Biochemist: The target is an MmcQ/YjbR family DNA-binding protein from Oscillospiraceae: MNEKQLLNLCLRFPDACVDYPFRDDNTPVLRHRGNRKWFGMILHLNGELCINLKCEPEKAEFWRSTYSGVTPAWHMNKLHWNTVYPNKAIPLRDLQEMIEDSYQLTQSHQKGKSV

The starting design is a 126-residue nanobody: QVQLVESGGGLVQAGGSLRLSCAASGRTFDLLYMGWFRQAQGKEREFVATILISMESTYYTNSVKGRFTISRDDATNTVYLQMNSLKPEDTAIYYCAASERLSLRLIGKPSEYGYWGQGTQVTVSS

Here is the predicted structure of the unmutated complex.
């Protein structure tokens, strides 16, 4: 899986968009249009494609214990974020679940909040 | 583009508490982090604490860990510094700072922050 394919998986959600908030590099950030919260950050660590995704603490520990390709997040709150390496033997179904969880955890908790 | 206004400074006895506020206005959606620096008389401006807005990470200088807590209200673009167990060495002008650029390496450098408040005095008497 390459960066474009991973980005496309993240952009399937209704309020998802990509942004490039870093002035000096092209690190893609997955954001909600409405509340502007990040739900993913696509980066390369030691030349390997990865994505930072938000996760509930207990589920984050489950994924980390299940897959060597899931680690505590780089540069983010390690209690609530994982770094996920999609090319380290992670089933597509589990990757899609991790992405969807991150998208849902970063949605607004109040109904009627505009985009 | 961004304006920062601090409040909550004052005089307090050692062991006491203060809560500083920093309200951000203007084009705030591009801010990546907001934080606090302080400058004691005759010293250089030093890092206190910062919060990475979207990453939800907090960073503290060692001398304030366990005593100070940085937090943010997303709805009002306001950052708070709860200062507990205050010591005379915490006496300084406290500056709110914010940045639209990210260096993932270091957040304790004043040069990384493009926006600054006017400062609020905190005085801790023994």
């Amino acid at each position: 899986m390459n960066e474009k394919q991973l980005l496309n998986l993240c952009l399937r959600f209704p309020d998802a968009c990509v942004d490039y908030p870093f002035r000096d590099d092209n690190t893609p950030v997955l954001r909600h249009r409405g509340n502007r919260k990040w739900f993913g950050m696509i980066l390369h660590l030691n030349g390997e494609l990865c994505i930072n995704l938000k996760c509930e603490p207990e589920k984050a520990e489950f994924w980390r214990s299940t897959y060597s390709g899931v680690t505590p997040a780089w540069h983010m709150n390690k209690l609530h974020w994982n770094t996920v390496y999609p090319n380290k033997a992670i089933p597509l179904r589990d990757l899609q679940e991790m992405i969807e969880d991150s998208y849902q955890l970063t949605q607004s908790h109040q109904k009627g909040k505009s985009v | 583009q961004v304006q920062l206004v601090e409040s909550g400074g004052g005089l307090v006895q050692a062991g006491g508490s203060l809560r500083l506020s920093c309200a951000a206005s203007g084009r705030t959606f591009d801010l990546l982090y907001m934080g606090w620096f302080r400058q004691a008389q005759g010293k250089e401006r030093e890092f206190v604490a910062t919060i990475l807005i979207s990453m939800e990470s907090t960073y503290y200088t060692n001398s304030v860990k366990g005593r100070f807590t940085i937090s943010r209200d997303d709805a009002t673009n306001t950052v708070y510094l709860q200062m507990n167990s205050l010591k005379p060495e915490d006496t300084a002008i406290y500056y709110c700072a914010a940045s639209e650029r990210l260096s993932l390496r270091l957040i304790g450098k004043p040069s990384e922050y493009g926006y600054w408040g006017q400062g609020t005095q905190v005085t801790v008497s023994s």

How does it sit on the target?

Structural biologist: It has no reliable placement, so its contacts cannot be assigned. All structures and binding outcomes here are computed, not measured. Numbering runs sequentially along each chain, without an antibody scheme, and each design is compared with its parent, the best design so far.

Biochemist: What happens with M55Q in CDR2 and E100L in CDR3?

Structural biologist: The design is a poorer predicted binder. One position becomes polar and the other loses a negative charge, but the nanobody remains unplaced, so contacts offer no explanation.

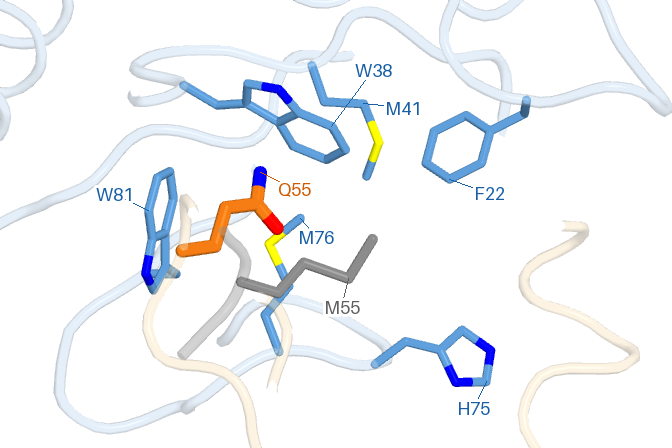
M55Q is shown with target F22, W38, M41 and M76, with the old side chain gray, the new one orange and target residues blue. Only one of the repeated predictions is pictured each time, with dashes for its possible hydrogen bonds; the text counts only contacts that most of the models share.

Biochemist: And L52I with Y59V, both in CDR2?

Structural biologist: That pair is disfavored by the calculation. Both new side chains branch close to the backbone, and an aromatic ring is lost, but without a dependable pose the cause is unclear.

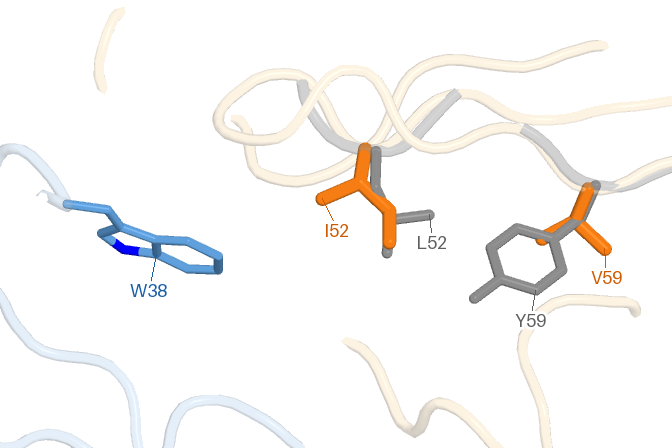
L52I and Y59V appear with target W38, the old binder laid onto the new pose.

Biochemist: What about L52Y with S57P, in the same loop?

Structural biologist: It comes out behind in the prediction. Tyrosine adds bulk and proline restricts the backbone, though again there are no trustworthy contacts to interpret. The starting design remains the parent.

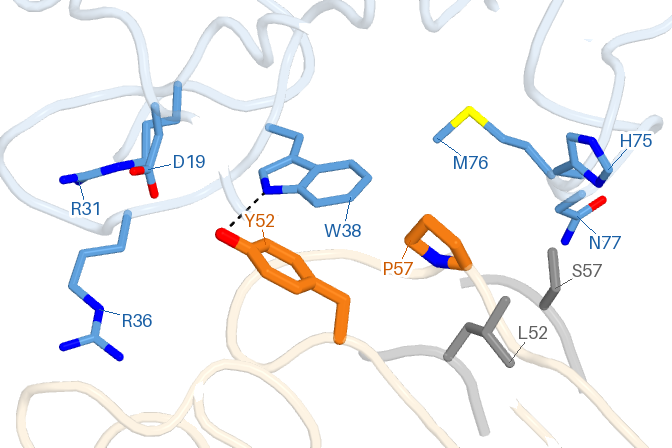
S57P and L52Y are drawn with target residues including W38, H75, M76 and N77.

Biochemist: How do F29L in CDR1 and S54E in CDR2 fare?

Structural biologist: This design is favored by the calculation and becomes the parent. The nanobody now has a defined pose. Its L29 rests against target R36, while E54 lies against target K37 and W38 and hydrogen-bonds to the W38 backbone. A long acidic side chain plausibly suits this basic loop, although the pair does not reveal each substitution's share.

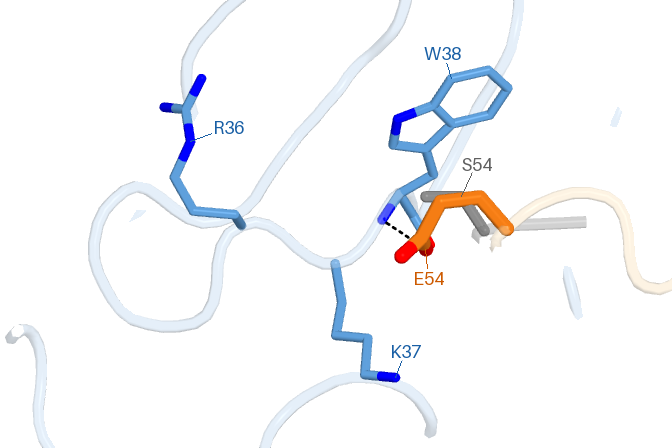
S54E is shown with target R36, K37 and W38.

Biochemist: What does R105K do in CDR3?

Structural biologist: R105 has no lasting contact with the target, and the design comes out about level in the prediction. Lysine makes none either and keeps the positive charge, which probably explains the indifference. The parent stays.

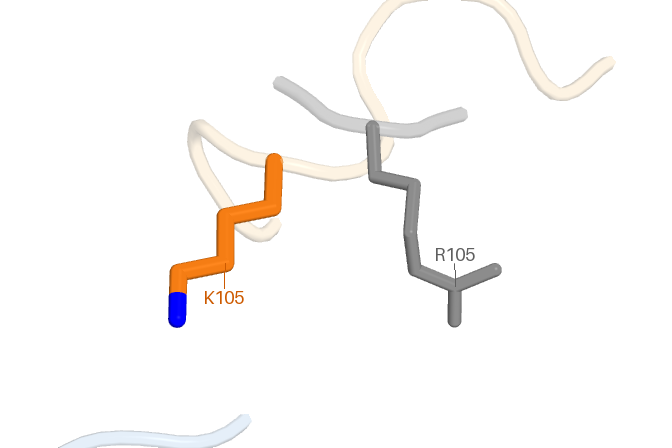
R105K is shown with no target residue near enough to draw.

Biochemist: And R105K together with I107Y?

Structural biologist: Neither original CDR3 residue consistently touches the target, and predicted binding is essentially unchanged. The replacements stay out of contact too. Binder L102 gains a contact with target W38, without evident benefit, and the pair is not kept.

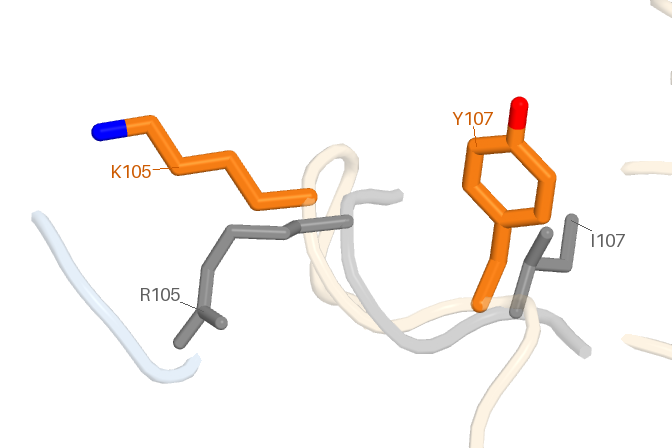
R105K and I107Y appear with no target residue in drawing range.

Biochemist: What about L29F, E54N, M55F and E100S together?

Structural biologist: In the parent, L29 and E54 hold the target's R36 to W38 stretch. M55 nestles among target F22, W38, H75 and M76, with a backbone hydrogen bond to target N77, while E100 has no regular partner. The design is a far poorer predicted binder and loses its defined pose. Disturbing three contacting residues at once is the likely cause, but none can be singled out.

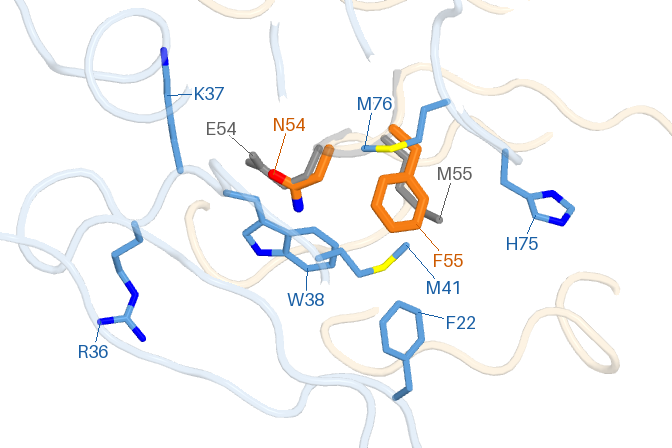
M55F and E54N are shown with target residues including F22, K37, W38 and M76.

Biochemist: How about S57T in CDR2 with S103N, R105K and G114D in CDR3?

Structural biologist: S57 hydrogen-bonds to the backbone of target H75, and S103 touches target R23 and hydrogen-bonds to target D24. R105 and G114 make no persistent contact. The design comes out ahead in the prediction, and all four substitutions carry forward. T57 now leans on target M76, N103 keeps the serine's partners, and K105 remains free. D114 forms a salt bridge with target R23, and binder R101 gains a hydrogen bond to the backbone of target P21. The new charge pair and threonine's extra methyl group are plausible contributors, though neither is isolated.

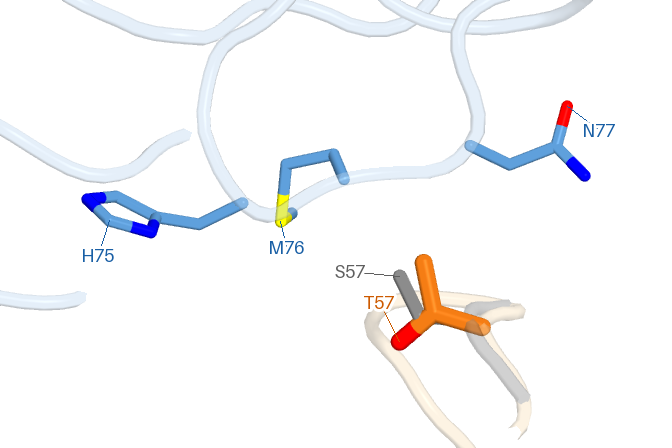
S57T is drawn with target H75, M76 and N77.

Biochemist: What follows from L29I and L104S?

Structural biologist: L29 touches target R36, while L104 in CDR3 has no stable partner. The pair is disfavored by the calculation. I29 reaches target N35 as well as R36, and S104 hydrogen-bonds to target D24, so the contacts do not explain the decline. Added contacts need not improve a design.

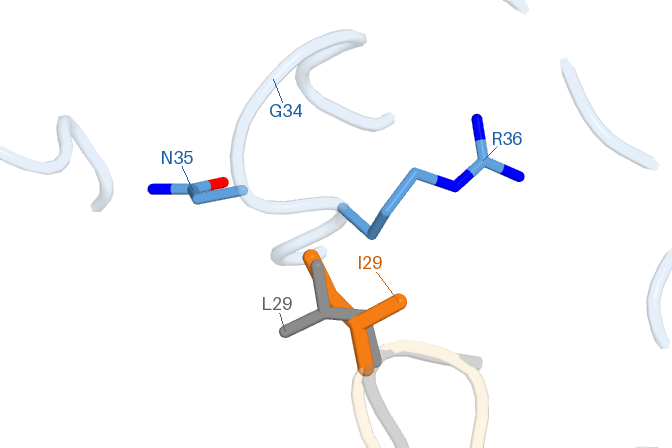
L29I appears with target G34, N35 and R36.

Biochemist: And E54A alone?

Structural biologist: E54 lies along target K37 and W38 and bonds to the W38 backbone. The design comes out far behind in the prediction. Alanine retains only the packing against W38. Elsewhere, binder E56 loses its hydrogen bond to target H80, L102 its backbone bond to target P21, and N103 its contact with target R23. This single substitution suggests that glutamate's reach and carboxylate anchor the wider interface.

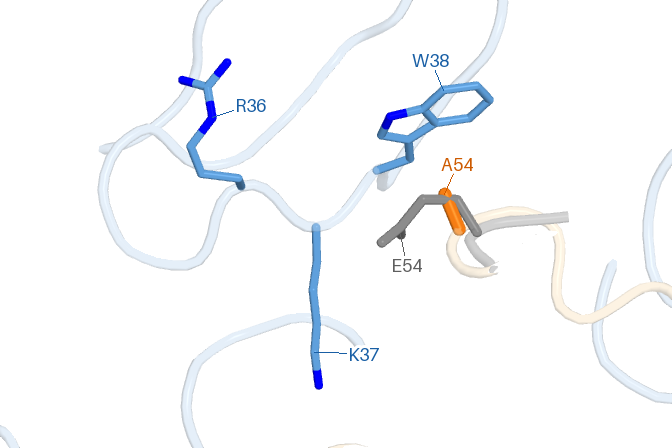
E54A is shown with target R36, K37 and W38.

Biochemist: What about D30Q and L32W in CDR1, with R101I and L104F in CDR3?

Structural biologist: D30 forms salt bridges with target R31 and R36, and L32 sits against target P21 and W38. R101 bonds to the target's P21 backbone and touches its R23, while L104 is unengaged. The design is strongly disfavored by the calculation, and its placement becomes uncertain. Lost charge pairing, a lost hydrogen bond or crowding by tryptophan could each contribute.

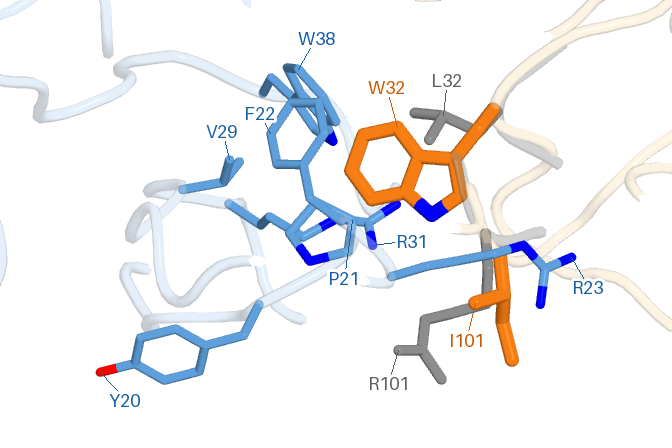
R101I and L32W appear with target residues including P21, F22, R23 and W38, the variant laid onto the parent's pose.

Biochemist: How does M55F with N103Y do?

Structural biologist: M55 sits among target F22, W38, M41 and M76, its backbone bonded to target N77, and N103 engages target R23 and D24. This is a much poorer predicted binder, with no settled pose. Both designs containing M55F fall sharply, hinting that flexible methionine fits this hydrophobic patch better than a rigid ring, but both carry other substitutions.

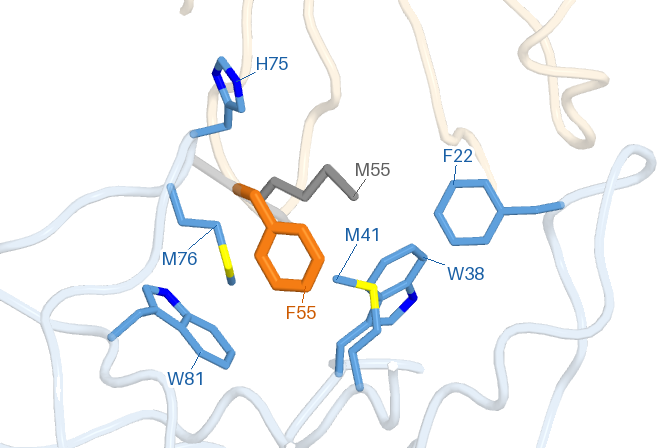
M55F is drawn with target F22, W38, M41, H75, M76 and W81.

Biochemist: And L52R in CDR2?

Structural biologist: L52 makes no sustained contact. The design is a better predicted binder and becomes the parent. R52 hydrogen-bonds to the backbone of target H75. Binder L102 now meets target W38 and L104 meets target F22, while N103 loses its contact with target R23. Arginine offers length and hydrogen-bond donors that leucine lacks, and may help CDR3 settle against those aromatic rings.

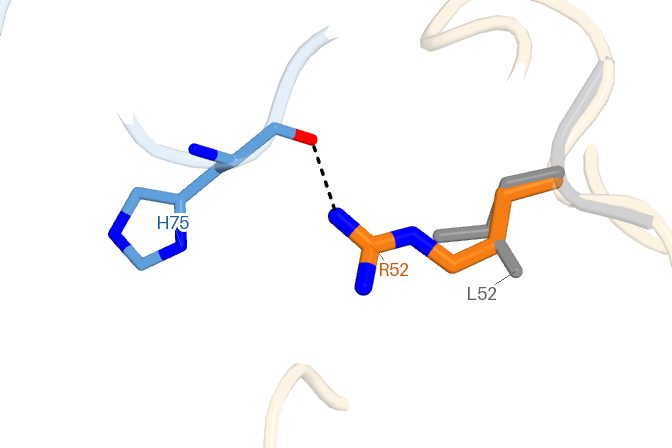
L52R is shown with target H75.

Biochemist: What happens with L29F, E54D, T57S and L106G?

Structural biologist: L29 touches target R36 and T57 touches target M76. E54 keeps its earlier contacts and now also forms a salt bridge with target K37, while L106 in CDR3 has no regular partner. The design falls far behind in the prediction and cannot be placed reliably. Aspartate keeps the charge but may be too short, consistent with the alanine and asparagine designs, though the other substitutions could also be responsible.

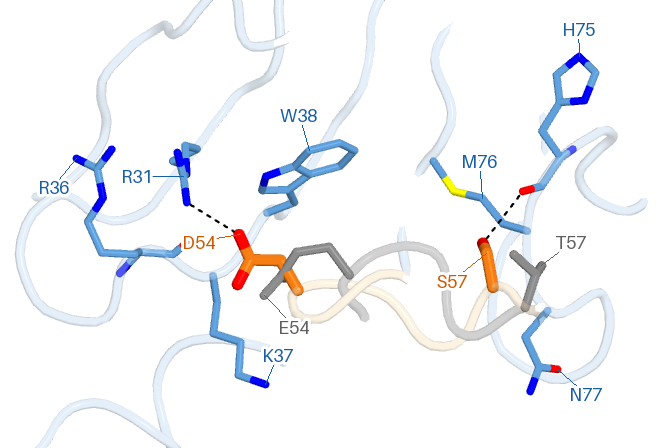
E54D and T57S appear with target residues including K37, W38, H75 and M76.

Biochemist: What about Y33Q in CDR1 and S99A in CDR3?

Structural biologist: Y33 has no consistent contact, and S99 hydrogen-bonds to target R23. The pair is favored by the calculation and carries forward. Q33 is also unengaged, and A99 only grazes R23. Binder D30 loses its salt bridge to target R31, and E56 its hydrogen bond to target H80. The contacts do not account for the gain, which might instead reflect loop shape.

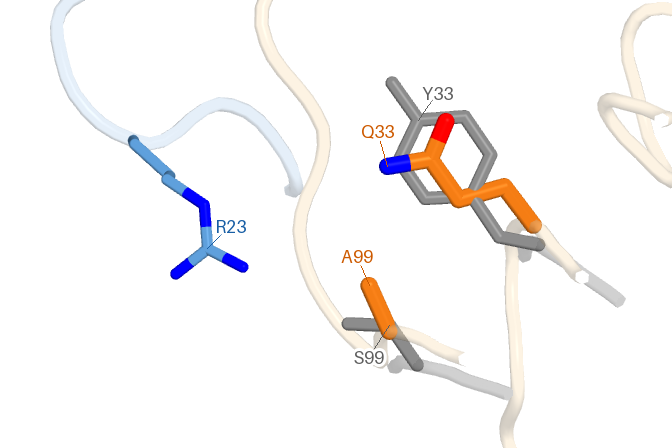
S99A and Y33Q are drawn with target R23.

Biochemist: And K109R with E112N, both in CDR3?

Structural biologist: K109 has no lasting partner, whereas E112 holds target R23 through a salt bridge and a backbone hydrogen bond. The design is a poorer predicted binder. N112 keeps the hydrogen bond but loses the salt bridge, a likely cost that a new contact between binder M55 and target H75 apparently does not offset.

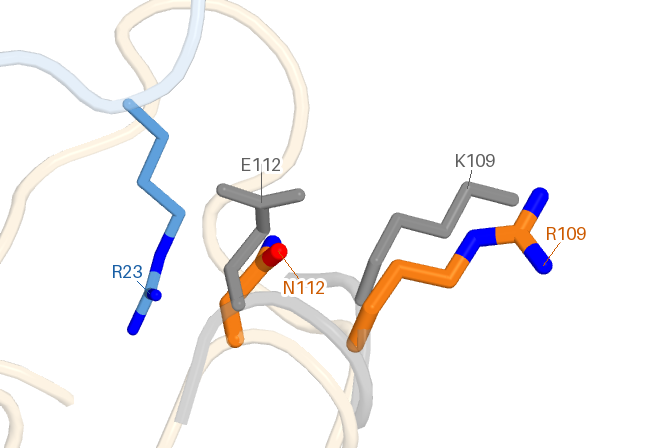
E112N and K109R are shown with target R23.

Biochemist: How do R52L and K109S fare?

Structural biologist: In this parent, neither R52 nor K109 steadily touches the target. The design is heavily disfavored by the calculation and loses its defined pose. Direct contacts cannot explain that. It agrees with the earlier benefit of R52, perhaps through loop support or overall charge, but K109S may contribute.

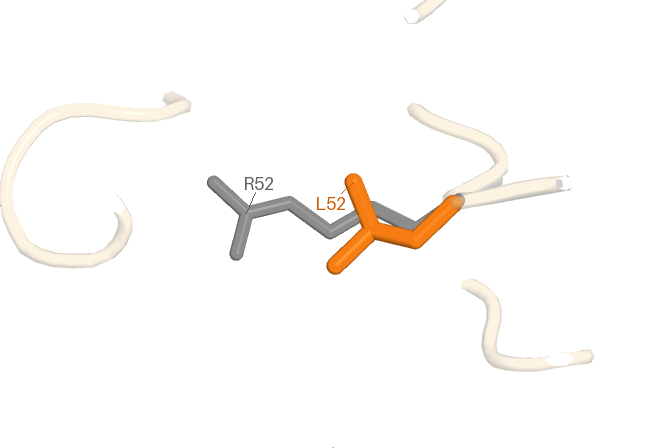
R52L appears with no target residue close enough to draw.

Biochemist: Which design is best overall?

Structural biologist: The one carrying F29L, Y33Q, L52R, S54E, S57T, S99A, S103N, R105K and G114D. It is a far better predicted binder than the start, with a confidently modelled interface: QVQLVESGGGLVQAGGSLRLSCAASGRTLDLLQMGWFRQAQGKEREFVATIRIEMETTYYTNSVKGRFTISRDDATNTVYLQMNSLKPEDTAIYYCAAAERLNLKLIGKPSEYDYWGQGTQVTVSS

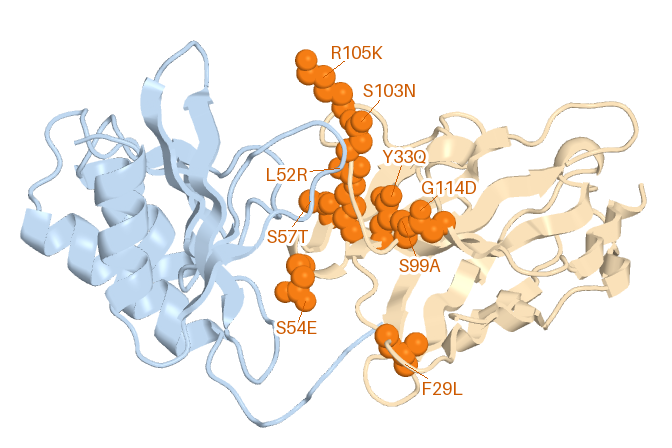
The whole final complex is shown with the target pale blue, the binder pale orange and side chains that differ from the start as orange spheres.

Biochemist: So what does this target want from a binder?

Structural biologist: The predictions favor hydrophobic contacts around target F22 and W38, flanked by acidic residues that meet the target's basic side chains. In CDR2, the best-supported choice is glutamate at 54, reaching target K37 and the W38 backbone. Flexible M55 fills the patch of target F22, W38, M41 and M76, and T57 rests on that same M76. Binder E56 pairs with target K54 and hydrogen-bonds to target N77 and W81. In CDR1, acidic D30 pairs with target R36, and aliphatic L32 covers target W38.

In CDR3, R101 donates hydrogen bonds to the backbone of target Y20, P21 and F22. L102 bonds backbone to backbone with target P21 and R23 while touching target F22 and W38, and L104 lies against target F22 and H75. Acidic E112 and D114 both pair with target R23. Arginine is also favored at binder position 52, despite lacking a steady contact in the final model.

The predictions argue most clearly against trimming E54 to alanine. With less certainty, because those substitutions come in groups, they also discourage shorter polar residues at binder position 54, aromatic rings at 29, 32 or 55, and removal of the negative charge at 30 or 112.